The target was a MarR family transcriptional regulator from an unclassified Candidatus Bathyarchaeota archaeon, and the sequence used may be just one domain of the protein. Its binding site was a largely helical surface, bordered by loops, that mixed nonpolar and polar side chains. The binder was a nanobody, numbered sequentially here rather than by an antibody scheme. Nothing was measured: every structure and every effect on binding came from a prediction model.

Target sequence: MHVIMTYGKDSFDRKLPEDFSLLCMLSNLGVTSRETALSSEEIAERIHLQTDSIARLITKLIDKGLVASIEVENIEKFYVTLDGVRRVLTLYS

Starting nanobody: QVQLQESGGGLVQAGGSLRLSCAASGSSIRHKLVGWYRQAPGKQREFVAISLLELSRYAGSVKGRFTISRDNAKNTVYLQMNSLEPEDTAVYYCNVLVGLTLYWGQGTQVTVSA

Here is the predicted structure of the unmutated complex.
């Protein structure tokens, strides 16, 4: 998945890496706290991607500290960290 | 379908203030990244301010003078501009990220006279 965007003074389309595209989409869905965390399956339903693709991209984002995981009733759920929110702001600044 | 309408621009003397509004329709701005950009004649469009959740970022030239805010109930983004300088003269555009698409308004002219 990639995103077509306009940055500041440059109107040409730019592609984001797949993991940063997912980061932006999770932020857009409000998945930014423990209380709004979603499982891989829930994320896949909302953004129409396969669950194994979501898991791969989430792993990359966790490694970068941009997404965190928690366990709720034996289900792993994910949310965008404060650093993740800052990264989204940086991508669009 | 998503549409943005800027308003509040005009002519103001240096040192004055203006408040710009950007009314969105076709999508809620809640949880969304929102921003303001500007373009002066003969220059490229430049970043002014953006906001996501409780965080905001500003261009260095406007930091301390401009404040981005939003009212989710009115589905509207604001830019409060204080201590205006002639160099702030530009067409100001708002935008919002919905899904993976960045939507732009038509712009509102701000002219700051010496």
């Amino acid at each position: 998945m990639h995103v077509i965007m306009t940055y500041g003074k440059d109107s040409f389309d730019r592609k984001l890496p797949e993991d940063f595209s997912l980061l932006c989409m999770l932020s857009n869905l409000g998945v930014t706290s423990r209380e709004t965390a979603l499982s891989s399956e829930e994320i896949a339903e909302r953004i129409h991607l396969q669950t194994d693709s979501i898991a791969r991209l989430i792993t990359k984002l966790i490694d970068k500290g941009l997404v965190a995981s928690i366990e709720v009733e034996n289900i792993e759920k994910f949310y965008v960290t404060l650093d993740g929110v800052r990264r989204v702001l940086t991508l669009y600044s | 379908q998503v549409q943005l309408q800027e308003s509040g621009g005009g002519l103001v003397q240096a040192g004055g203030s203006l408040r710009l509004s950007c009314a969105a329709s076709g999508s809620s701005i809640r949880h969304k990244l929102v921003g303001w950009y500007r373009q002066a004649p003969g220059k490229q469009r430049e970043f002014v301010a953006i906001s996501l959740l409780e965080l905001s970022r500003y261009a260095g030239s406007v930091k301390g003078r401009f404040t981005i805010s939003r009212d989710n109930a009115k589905n509207t983004v604001y830019l409060q501009m204080n201590s205006l300088e002639p160099e702030d003269t530009a067409v100001y555009y708002c935008n919002v990220l919905v899904g993976l698409t960045l939507y732009w308004g038509q712009g509102t002219q701000v002219t700051v006279s010496a």

At the start, the binder's Leu33 in CDR1 and Ile50 and Leu52 in CDR2 covered a nonpolar patch formed by the target's Val85, Val88, Leu89 and Tyr92. In CDR3, the backbone of Leu97 and Gly99 hydrogen-bonded to the target's Asn28.

In the computational screen, the CDR3 replacement V98Y was predicted to strengthen binding. Valine had only grazed the target's Asn28, and tyrosine did no more. The pose shifted, however, and the binder's Lys32 gained a hydrogen bond to the backbone of Asn28, so the benefit was probably indirect. V98Y was carried forward.

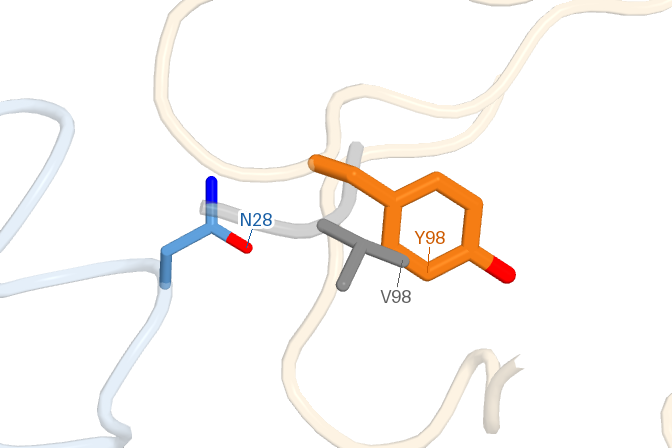
V98Y near the target's Asn28, with the old side chain in gray, the new one in orange and target residues in blue. The close-ups each come from a single predicted structure, whose polar contacts are dashed; some don't hold up in repeat predictions, and the text doesn't count them.

With R57K in CDR2, the binder was predicted to perform like the best design so far. Arginine had rested against the target's Leu89 and hydrogen-bonded to Ser93. Lysine kept the hydrogen bond and gave up the Leu89 contact, which apparently mattered little. Arg57 stayed.

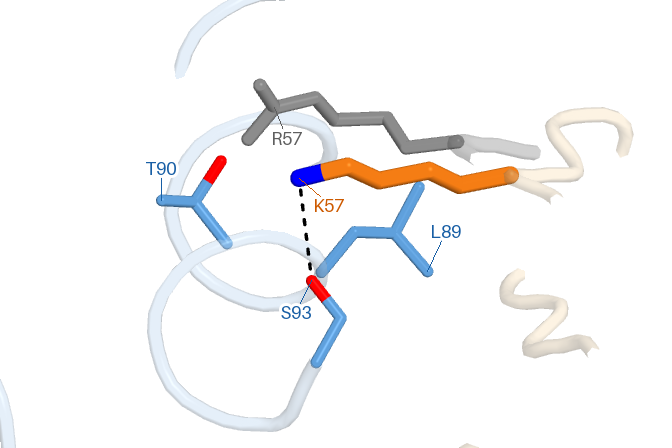
R57K with the target's Leu89, Thr90 and Ser93.

In the H31N variant, modelled recognition of the target was intact. This CDR1 position lay against the target's loop residue Gly30, and asparagine did the same despite a shift in pose. Glycine has no side chain to pair with, which may explain the indifference. His31 was retained.

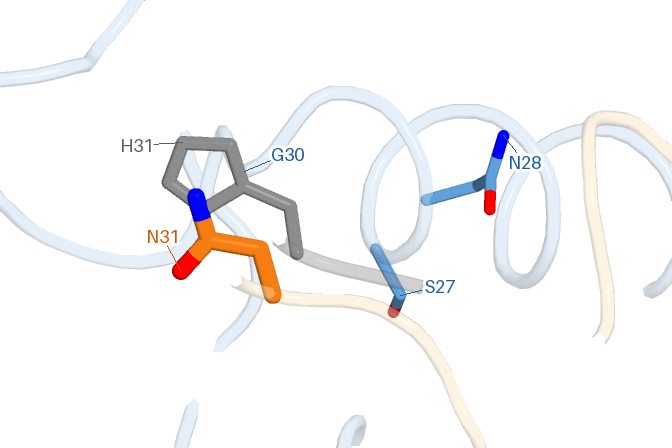
H31N with the target's Ser27, Asn28 and Gly30.

The L33K design was a weaker predicted binder than the best so far. In CDR1, leucine had touched the target's Val88, Leu89 and Tyr92, whereas lysine met only Leu89 and hydrogen-bonded to its backbone. The pose moved, giving CDR3 new contacts but pulling the binder's Tyr37 and Ile50 off Tyr92 and its Phe47 off Ser93. A charged group seemed a poor fit for this nonpolar patch, and Leu33 was kept.

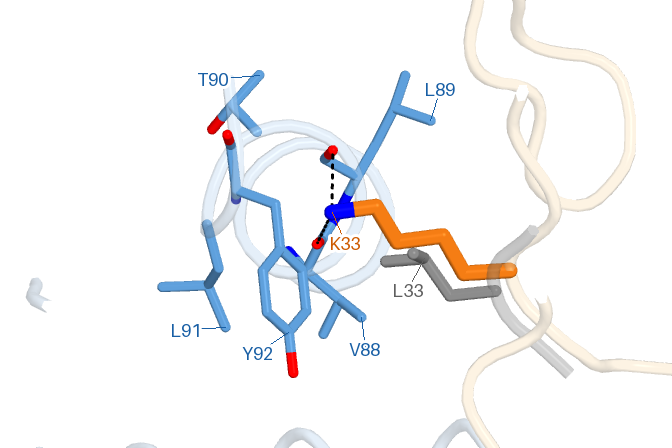
L33K beside the target's Val88 to Tyr92.

The screen predicted tighter binding for L102P in CDR3. Leucine had contacted the target's Phe12 and Tyr92, while proline touched Phe12 alone. In the shifted pose, the binder's Asn95 and Leu97 also closed on Phe12, although its Leu33 lost Val88. Proline restricts the backbone and stacks well against aromatic rings, so it may have helped the loop settle around Phe12. L102P joined V98Y in the best design so far.

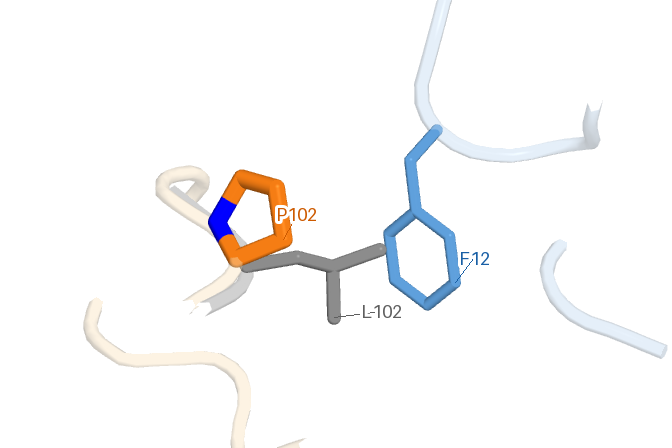
L102P with the target's Phe12, the old binder laid onto the new pose.

Carrying S56L in CDR2, the binder was expected to underperform the best design so far. Serine and leucine alike only brushed the target's Leu89, so the contacts did not explain the loss. The replacement was dropped.

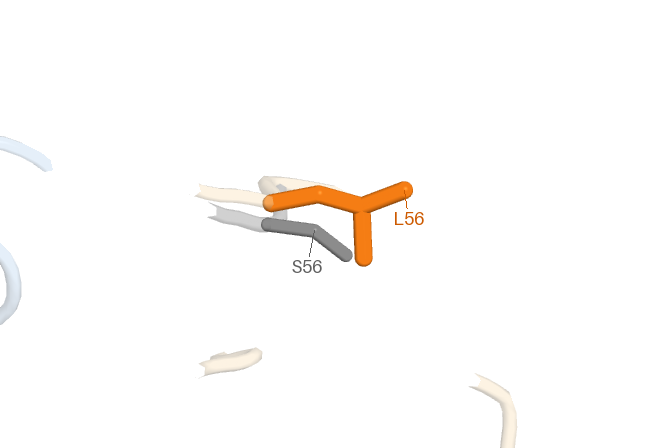
S56L, with no target residue close enough to be drawn.

Predicted recognition was poorer in the N95R variant. In CDR3, asparagine had lain against the target's Phe12. Arginine instead hydrogen-bonded to that residue's backbone and formed a salt bridge with the target's Asp13. The binder's Phe47 reached Phe12 and its Leu33 regained Val88, but its Leu97, Pro102 and Trp104 all lost Phe12. The new polar bonds apparently could not pay for breaking up that cluster, and Asn95 remained.

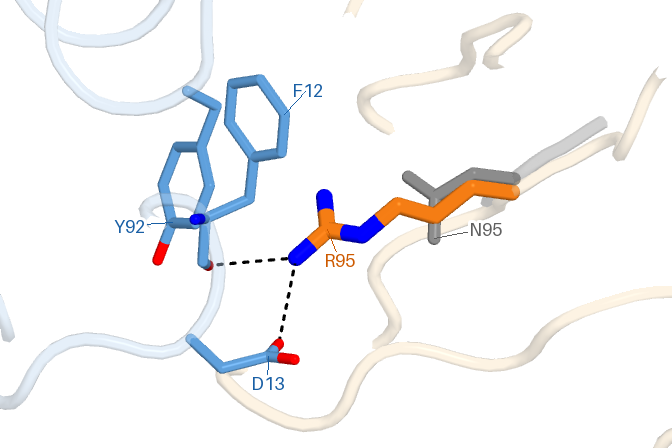
N95R with the target's Phe12, Asp13 and Tyr92.

The P102K design was a far weaker binder in the model than the best so far. Lysine lay against the target's Tyr92 rather than Phe12, the pose changed, and the binder's Asn95, Leu97 and Trp104 came away from Phe12 too. Leucine and proline had both touched that ring, suggesting that this position suited a nonpolar side chain, preferably a compact one. Pro102 was kept.

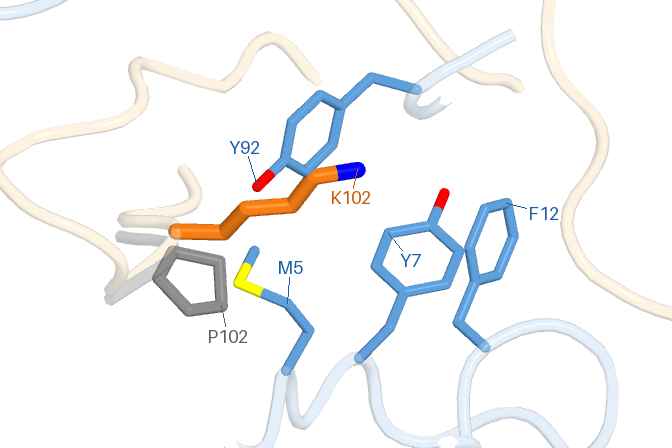
P102K with the target's Met5, Tyr7, Phe12 and Tyr92.

H31F was predicted to leave binding essentially unchanged. Phenylalanine leaned on the target's Gly30 just as histidine and asparagine had. With polar and nonpolar residues faring alike, this CDR1 position appeared undemanding, and His31 stayed.

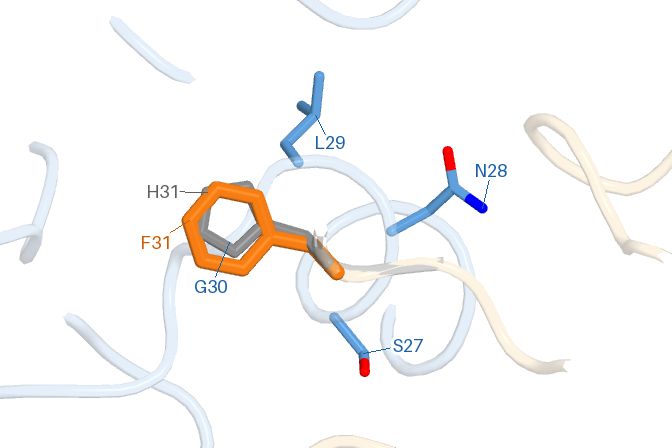
H31F beside the target's Ser27 to Gly30.

With L52N in CDR2, the binder's predicted performance fell far below that of the best design so far. Leucine had spanned the target's Val85, Val88 and Leu89. The model could not place the variant reliably, so no new contacts could be read. Plausibly, the short amide gave up those nonpolar contacts without finding a substitute. The replacement was discarded.

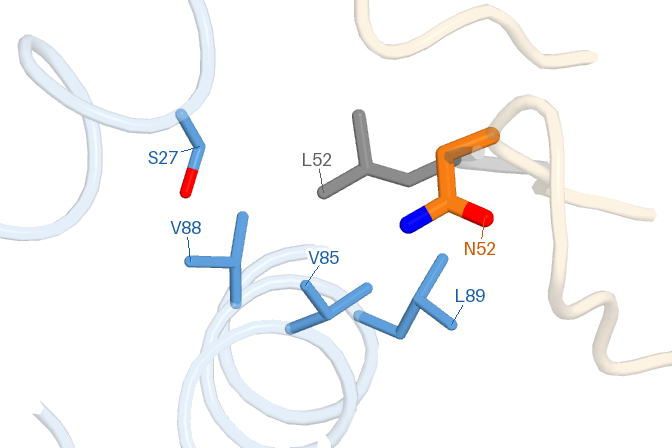
L52N laid onto the earlier design's pose, with the target's Ser27, Val85, Val88 and Leu89.

When L33K was tried in the design containing Pro102, computed recognition was far poorer. Here leucine had rested on the target's Tyr92. Lysine left that ring, touched Leu89 and hydrogen-bonded to the backbone of Val88 and Leu89. The pose shifted, and despite new contacts elsewhere, the binder's Tyr37 and Ile50 again lost Tyr92, with Tyr37 also losing Phe12. Both backgrounds thus pointed to a nonpolar residue here, and Leu33 was retained.

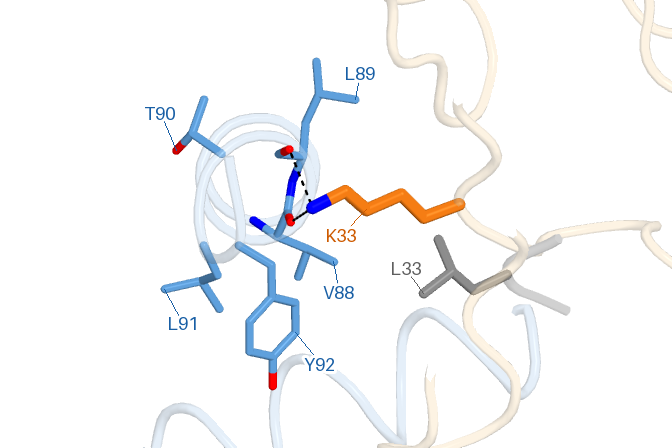
L33K in the Pro102 background, beside the target's Val88 to Tyr92.

The R57K variant of that same design was about level with it in predicted binding. Arginine had touched the target's Leu89 and hydrogen-bonded to Thr90 and Ser93, while lysine engaged only Ser93. Either long, basic side chain seemed sufficient, so Arg57 stayed.

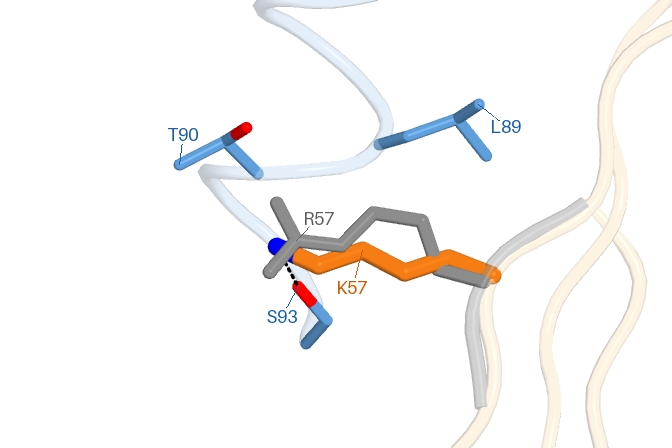
R57K in the Pro102 background, with the target's Leu89, Thr90 and Ser93.

In the screen, L52Q was predicted to improve binding. Glutamine kept leucine's contact with the target's Val85, released Val88 and Leu89, and hydrogen-bonded to Ser27 and Asn28. The binder's Leu33 picked up Val88 and bonded to Asn28 through its own backbone, while its Leu55 traded Leu89 for Arg86. Glutamine is one methylene longer than asparagine, and that reach probably let it bridge the nonpolar patch and polar partners that the shorter amide would miss. L52Q was carried forward with V98Y and L102P.

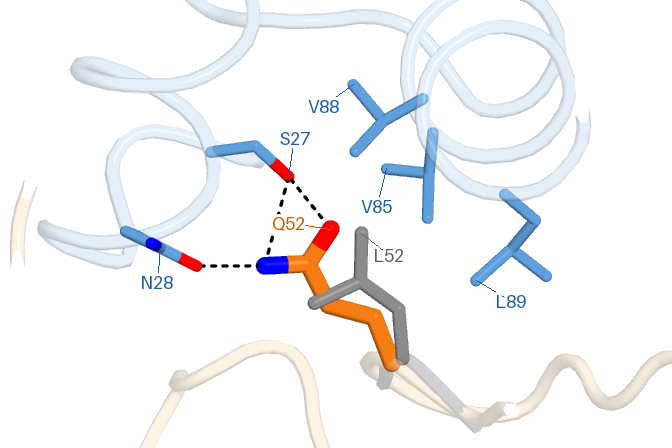
L52Q with the target's Ser27, Asn28, Val85, Val88 and Leu89.

Given L97A in CDR3, the binder was computed to lag far behind the best design so far. Leucine had lain against the target's Phe12 and Tyr92 while its backbone bonded to Asn28. Alanine merely skimmed Asn28. The shifted pose brought a few new contacts, but the binder's Lys32 lost Asn28 and its His31 lost Leu29. A methyl group was presumably too small to reach the two rings, and Leu97 was kept.

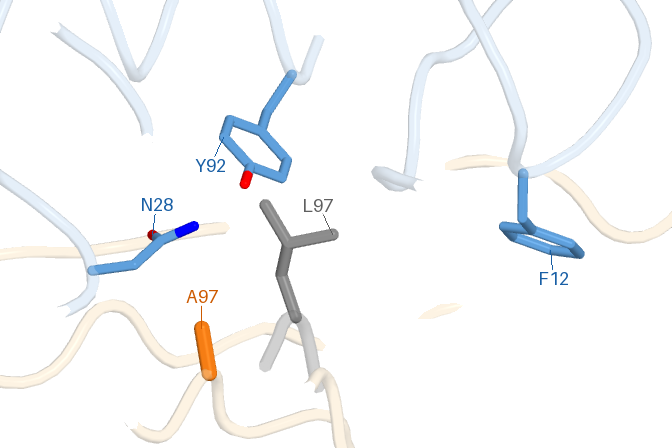
L97A with the target's Phe12, Asn28 and Tyr92.

Modelled recognition was far poorer in the L97P variant. Proline touched the target's Asn28, but leucine's contacts with Phe12 and Tyr92 and its backbone hydrogen bond disappeared. The pose moved, and the binder's His31 and Lys32 lost the same partners as before. Proline has no backbone NH to donate, but since alanine fared similarly, losing the leucine side chain was the likelier common cause. Leu97 again stayed.

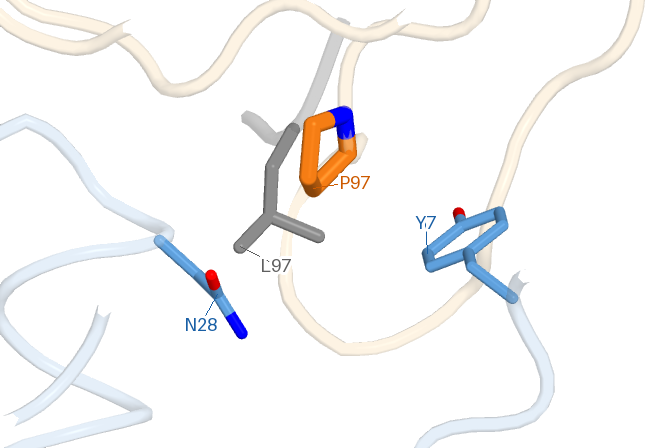
L97P with the target's Tyr7 and Asn28, the old binder laid onto the new pose.

The L100Y design was predicted to be a much weaker binder than the best so far. This CDR3 leucine had sat against the target's Ser21 and Met25, and with tyrosine the model found no dependable arrangement of the complex. The larger, stiffer ring may not have fitted against that helix, though no contacts could confirm this. Leu100 was retained.

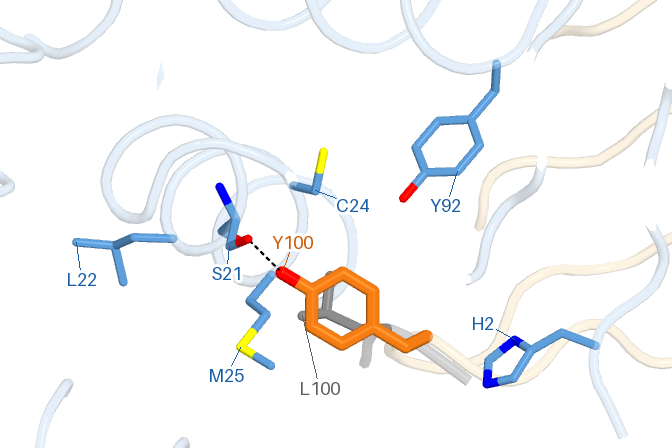
L100Y with nearby target residues, including Ser21, Cys24, Met25 and Tyr92.

The best design overall combined L52Q+V98Y+L102P. It was predicted to bind far better than the starting nanobody, and its interface was modelled with confidence.

Final nanobody: QVQLQESGGGLVQAGGSLRLSCAASGSSIRHKLVGWYRQAPGKQREFVAISQLELSRYAGSVKGRFTISRDNAKNTVYLQMNSLEPEDTAVYYCNVLYGLTPYWGQGTQVTVSA

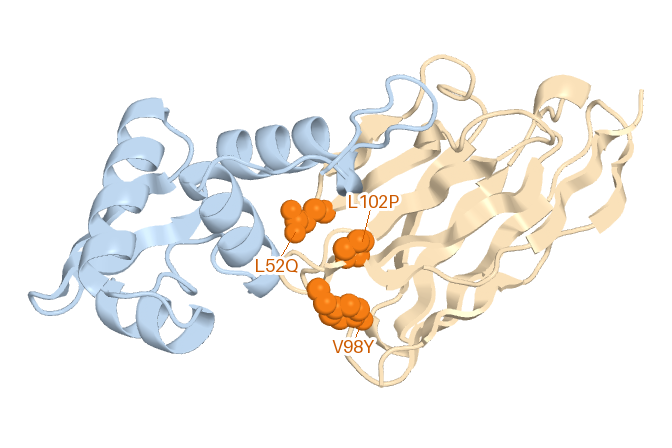
The final complex, with the target in pale blue, the binder in pale orange and the side chains that differ from the start as orange spheres.

For this target, the predictions favored nonpolar cover for its Phe12 and Tyr92, together with hydrogen bonds to its Asn28. On the binder, that meant leucine at 97 to touch both rings, proline at 102 and the small Asn95 beside Phe12, and leucine at 33 against Val88 and Tyr92. Position 52 did best with glutamine, long enough to bond to the target's Ser27 and Asn28 while touching Val85. Leucine suited position 100, and tyrosine at 98 seemed to help indirectly. Position 31 tolerated histidine, asparagine or phenylalanine, and position 57 either arginine or lysine.

The predictions disfavored long, charged side chains at binder positions 33, 95 and 102, even where they added hydrogen bonds or a salt bridge. They also argued against asparagine at 52, leucine at 56, alanine or proline at 97 and tyrosine at 100. A new polar contact was favored when the packing around the target's two aromatic rings survived it.